Scientist: The target is an ABM domain-containing protein: MIVRMWEAKAEPYGFADLITWVCETALPEFEHDPLHLSSEVFSSTDHRLVVISKWRSSPQALPDPPPTLVTRPPHSWDFTQVDR

The starting binder is: SKEERKKEIEKAIKKAIKEYKKAKKEGEKNPKVDAVLPFPKEEFGVDAMLAIMDAFMKYDDDGEEEEYGLQLLADKNGNLVLRFIPKEEAEKQQ

Here is the predicted structure of the unmutated complex.
Amino acid sequence: MIVRMWEAKAEPYGFADLITWVCETALPEFEHDPLHLSSEVFSSTDHRLVVISKWRSSPQALPDPPPTLVTRPPHSWDFTQVDR
Amino acid sequence: SKEERKKEIEKAIKKAIKEYKKAKKEGEKNPKVDAVLPFPKEEFGVDAMLAIMDAFMKYDDDGEEEEYGLQLLADKNGNLVLRFIPKEEAEKQQ
Repeated sequence: MIVRMWEAKAEPYGFADLITWVCETALPEFEHDPLHLSSEVFSSTDHRLVVISKWRSSPQALPDPPPTLVTRPPHSWDFTQVDR
Repeated sequence: SKEERKKEIEKAIKKAIKEYKKAKKEGEKNPKVDAVLPFPKEEFGVDAMLAIMDAFMKYDDDGEEEEYGLQLLADKNGNLVLRFIPKEEAEKQQ
């Protein structure tokens, strides 16, 4: 199982719109991939948005967000989750 | 404290990156380096993930492409461990 952690920092005025874009535009593209297991969305008080997605294999990248909503390009990291 | 925990994460990750790169430079075929993080596995969450990400952004700034893959596991004491392995090996995991 592969866990992909994606992080973006929003402009304060664009944070709500970024959350909406992630939930309504970006993440729905994963729903039809049989390798996608789940995604969770977290927000922070300093306007960071984190998406943790879990995949059987071959994770899809999130599309680029509208550039006016973010202060910098998003970062992502992949982890292999080992059973505990 | 949160600040002490954050500094411990940074130290552990910085040390692990240096050890991994040293092993790779010395020709080790399958380096494996563990960063033991100051979190019980029960406390793992978005704050811990952000602290880990901040550490990588701070110490992965020399412009080199990432040469390792990452695994998340727990040790026998229940502490969270971030394991650095060759990227090709990490990509074989499903």

Colleague: All structures and outcomes here are computed predictions, not measurements.

Scientist: The first step changes binder L to F at positions 50 and 73, F to H at position 56 and A to K at position 90. What happens?

Colleague: The starting binder has no reliable placement, so its contacts are unknown. The variant underperforms in silico and is dropped. Its placement is also uncertain, leaving no structural explanation.

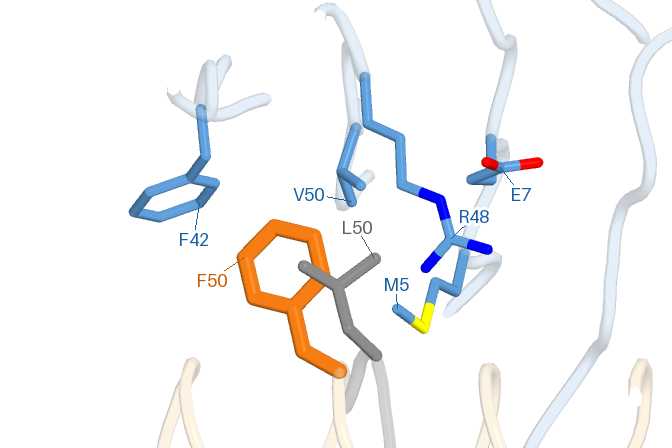
L to F at position 50 (old side chain gray, new orange), with target M5, E7, F42, R48 and V50 in blue. Here and below, any dashes link polar atoms that lie close in one sampled model; the text counts only contacts that most of the models share.

Scientist: And Q to L at position 93, in the third helix?

Colleague: Predicted affinity hardly moves, so the parent sequence stays. The leucine touches target T80, apparently to little effect.

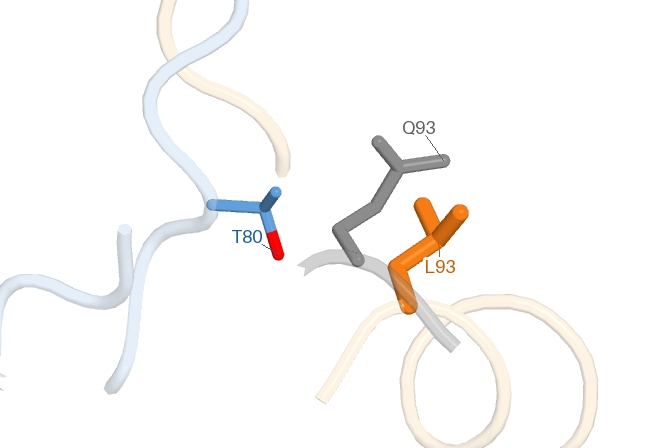
Q to L at position 93, with target T80.

Scientist: What about L to K at position 50, in the second helix?

Colleague: It comes out behind in the prediction, with no dependable contacts to explain why. Leucine stays.

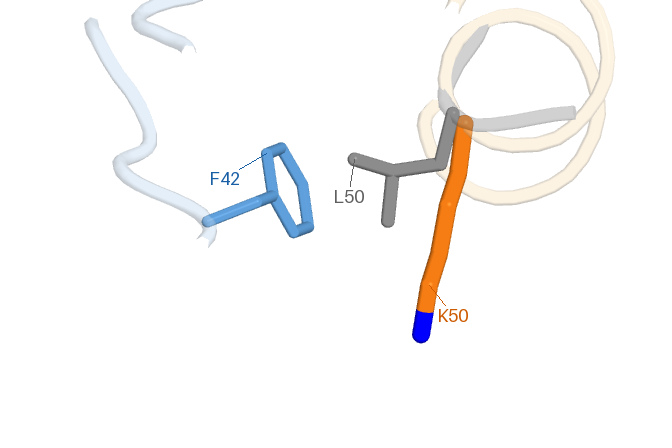
L to K at position 50, with target F42 and the old binder overlaid on the new pose.

Scientist: Next come D to G at position 54, M to E at position 57, Q to T at position 71 and L to P at position 73.

Colleague: The set is predicted to be damaging and is discarded. Placement remains unresolved, though glycine might loosen the helix and proline disrupt the strand.

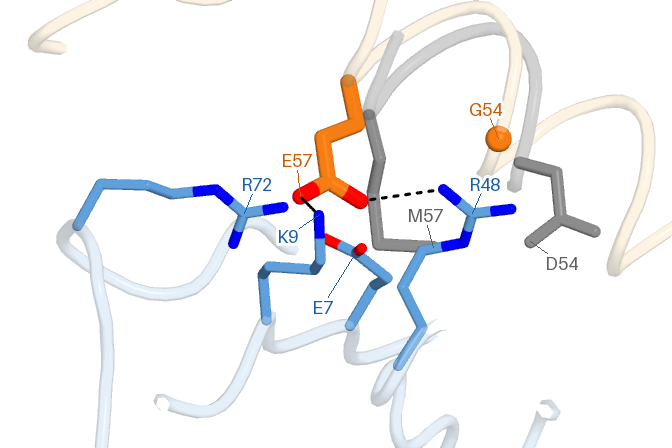
M to E at position 57 and D to G at position 54, with target E7, K9, R48 and R72, the old binder overlaid on the new pose.

Scientist: And M to A at position 53, in the second helix?

Colleague: Predicted affinity rises sharply, and this becomes the parent sequence. The binder now has a defined placement, with A53 against target E7 and W77, and its second strand hydrogen-bonded to the target backbone at T80 and V82. The smaller side chain probably lets the helix settle onto the target's sheet.

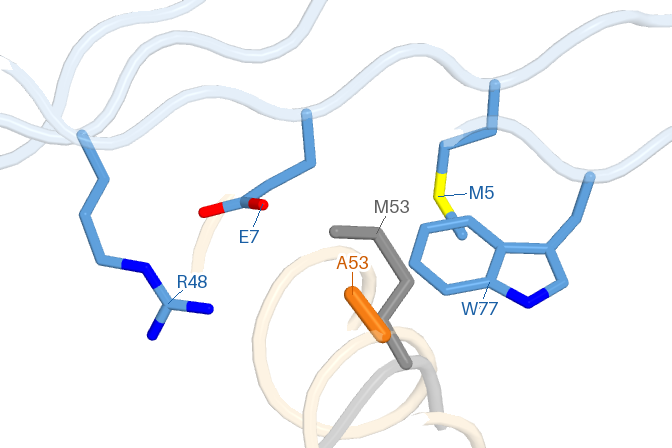
M to A at position 53, with target M5, E7, R48 and W77.

Scientist: Binder F56 rests on target W77. What does F to L at position 56 do?

Colleague: It is predicted to be tolerated, but isn't kept. Leucine still reaches W77, so a ring seems unnecessary, although binder I52 loses target M5 and binder A53 loses target E7.

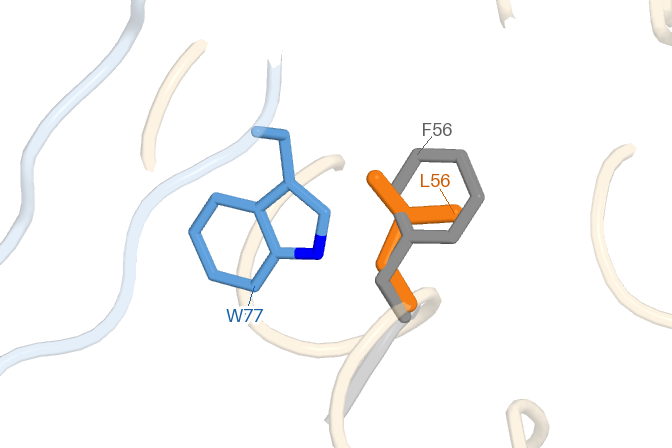
F to L at position 56, with target W77.

Scientist: Now take Q to Y at position 71, L to D at position 72, L to H at position 73 and Q to F at position 94.

Colleague: Binder Q71 touches target V82, which L73 only grazes. Binder L72 pairs its backbone with target T80 and V82, and Q94 meets target I2. The modelled interaction gets much weaker, and the set is dropped. Reliable placement disappears, perhaps because aspartate suits the pairing strand poorly, but no mutation is isolated.

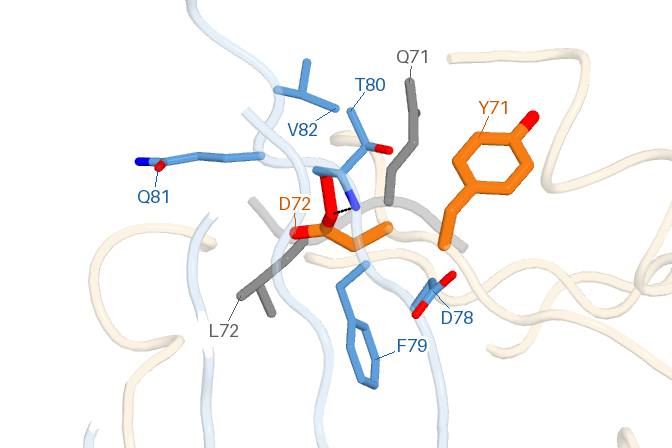
L to D at position 72 and Q to Y at position 71, with target D78 through V82.

Scientist: How about M to V at position 49, M to Y at position 57, L to I at position 82 and Q to V at position 94?

Colleague: Binder M49 covers target M5, F42, V50 and I52; M57 touches target H75 and W77; L82 meets target F79; and Q94 meets target I2. The variant underperforms in silico and is set aside. Tyrosine adds hydrogen bonds to target E7 and R72, but binder V49 misses target F42 and V94 leaves target I2. Those losses may outweigh the gains.

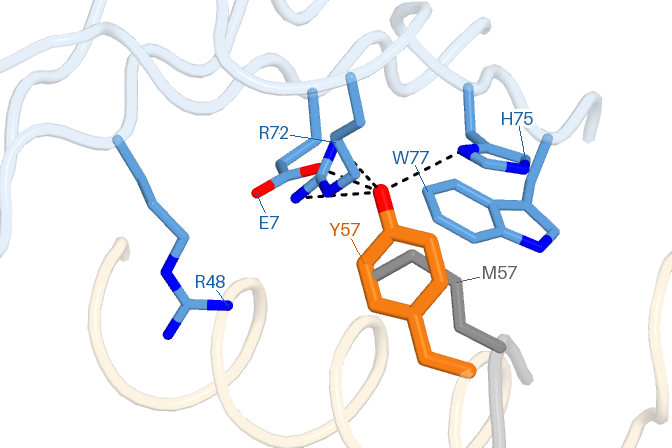
M to Y at position 57, with target E7, R48, R72, H75 and W77.

Scientist: And L to I at position 82 alone, in the third strand against target F79?

Colleague: That comes out ahead in the prediction and is carried forward. Isoleucine keeps the F79 contact, while binder M57 gains target R72. Beta-branched residues favor strands, which may steady the fold.

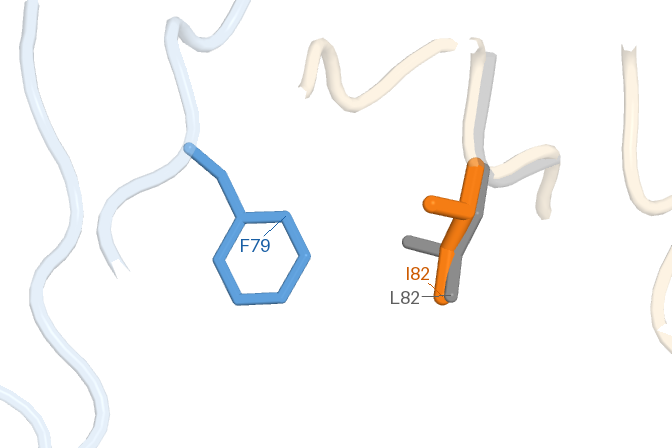
L to I at position 82, with target F79.

Scientist: Binder M57 now touches target R72, H75 and W77. What about M to Y at position 57 alone?

Colleague: Predicted affinity is about level, so the parent sequence stands. Tyrosine keeps those neighbors and hydrogen-bonds to target E7 and R72, perhaps only repaying the cost of displacing water from them.

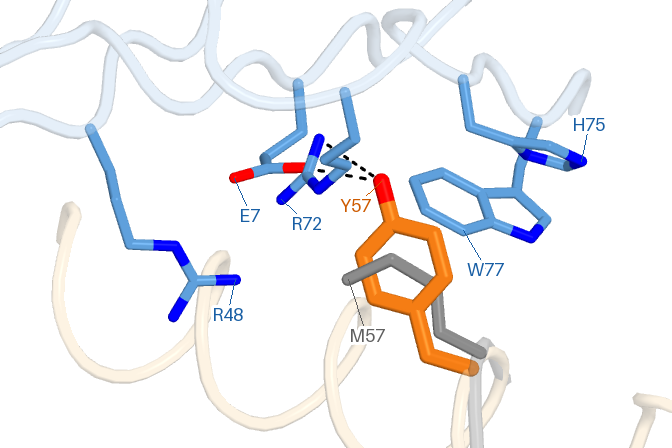
M to Y at position 57, with target E7, R48, R72, H75 and W77.

Scientist: Binder L70 lies against target F79 and pairs with target T80's backbone. What follows L to Q at position 70?

Colleague: Predicted affinity falls, so leucine stays. Glutamine retains both contacts and binder F56 gains target F79, but binder M49 and M57 lose target M5 and R72, respectively. A polar amide probably suits F79's ring less well.

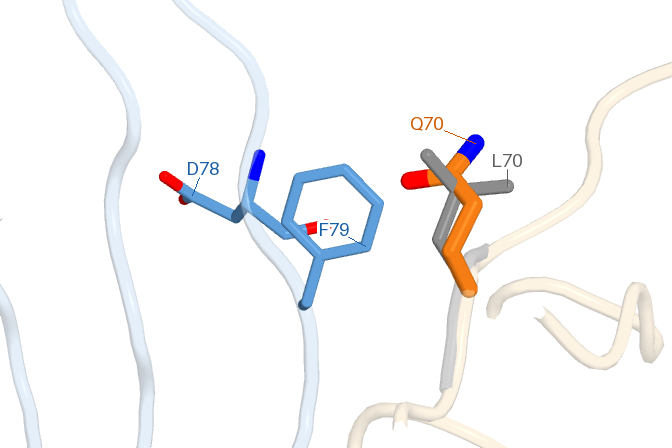
L to Q at position 70, with target D78 and F79.

Scientist: The next step combines K to Y at position 41, A to M at position 53, F to L at position 56 and M to I at position 57.

Colleague: Binder K41 skims target Q81, D83 and R84, while the other three surround target W77. The combination falls far behind in the prediction and is discarded. Binder Y41 hydrogen-bonds to target Q81 and M53 adds target M5 and V50, yet binder M49 loses target F42 and V50, and binder I52 loses target M5. Bulk at 53 may prop the helix away, consistent with the earlier alanine result, though the other mutations could contribute.

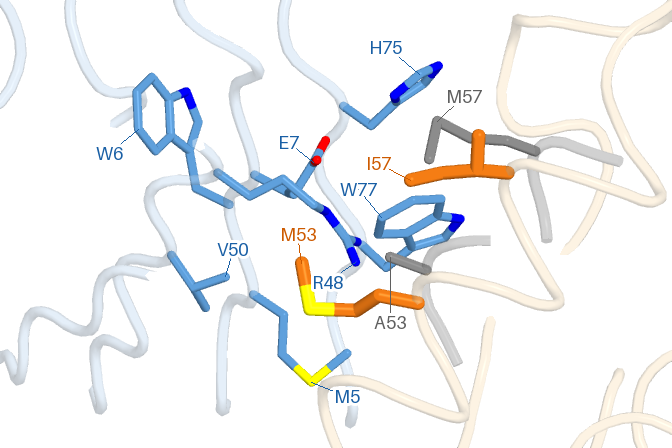
A to M at position 53 and M to I at position 57, with target M5, E7, V50, H75 and W77.

Scientist: Consider I to G at position 52, L to F at position 72, A to E at position 74 and Q to R at position 94.

Colleague: Binder I52 touches target M5, L72 nestles against target V3 and F79, A74 has no steady partner, and Q94 meets target I2. These mutations are predicted to be very damaging together and aren't kept. Placement becomes uncertain, possibly because glycine removes helix packing or phenylalanine crowds the strand.

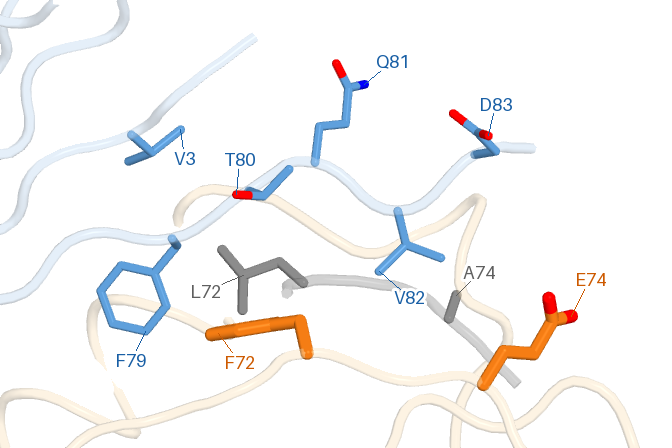
L to F at position 72 and A to E at position 74, with target V3 and F79 through D83.

Scientist: And E to N at position 64, a loop residue without lasting target contact?

Colleague: The modelled interaction is essentially unchanged, and the parent sequence stays. Asparagine finds no partner either, which likely explains the result, although binder M57 loses target R72.

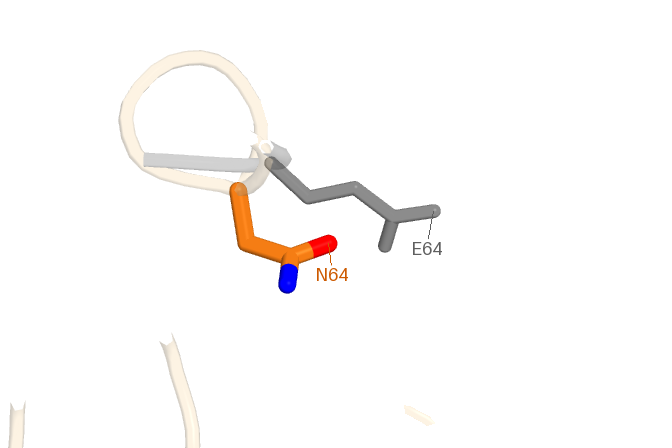
E to N at position 64, with no target residue close enough to draw.

Scientist: What of V to W at position 46, D to W at position 54, L to Y at position 70 and L to S at position 72?

Colleague: Binder V46 touches target F42, D54 forms a salt bridge with target R48, and both leucines contact target F79. Predicted affinity falls steeply, and the set is dropped. No trustworthy placement remains. Lost charge pairing, added bulk and poorer strand packing could each contribute.

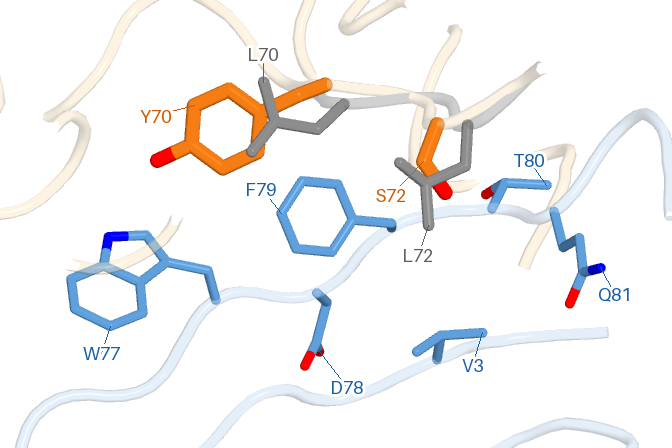
L to S at position 72 and L to Y at position 70, overlaid on the earlier pose, with target V3 and W77 through Q81.

Scientist: Then G to D at position 45, M to Y at position 57, D to G at position 62 and E to N at position 64?

Colleague: Only binder M57 has steady contacts, with target R72, H75 and W77; the others sit in loops. The variant outperforms the parent sequence in silico and replaces it. Binder Y57 hydrogen-bonds to target E7, which A53 no longer touches, and the backbone of binder G62 bonds to target H75 and W77. Glycine's flexibility may let the loop approach. The mutations at 57 and 64 are each neutral alone, but no single change can be credited.

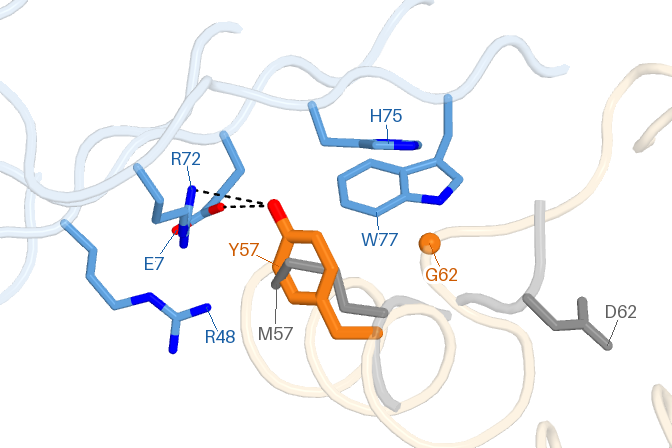
M to Y at position 57 and D to G at position 62, with target E7, R48, R72, H75 and W77.

Scientist: Which design leads overall?

Colleague: That one, far ahead of the start in the prediction: SKEERKKEIEKAIKKAIKEYKKAKKEGEKNPKVDAVLPFPKEEFDVDAMLAIADAFYKYDDGGNEEEYGLQLLADKNGNLVIRFIPKEEAEKQQ

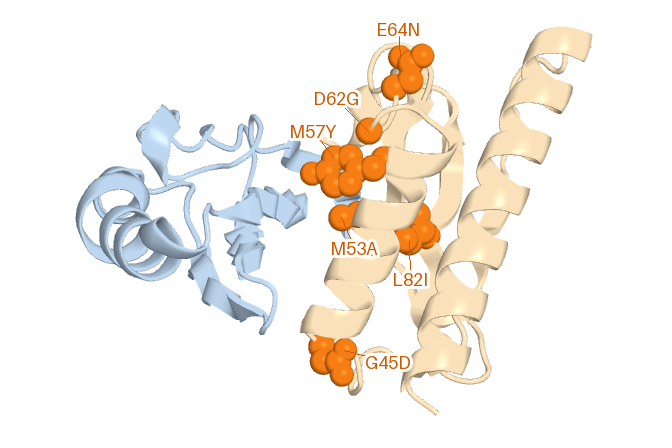
The final complex, with the target pale blue, the binder pale orange and side chains differing from the start as orange spheres.

Scientist: So what does this target want from a binder?

Colleague: The predictions favor a helix lying close against the target's sheet, above all with small alanine at binder position 53. Hydrophobic binder residues at 46, 49, 50 and 52 cover the target's M5, F42, V50 and I52 patch, while binder D54 pairs with target R48. Beside target W77, binder position 56 accepts phenylalanine or leucine, 57 accepts methionine or tyrosine, and glycine at 62 may help.

They also favor a strand paired with target T80 and V82, with binder leucines at 70 and 72 and isoleucine at 82 around target F79. They disfavor methionine's bulk at 53, polar glutamine at 70 and combinations that replace L72. Extra contacts alone don't ensure higher predicted affinity, especially when existing hydrophobic packing is lost.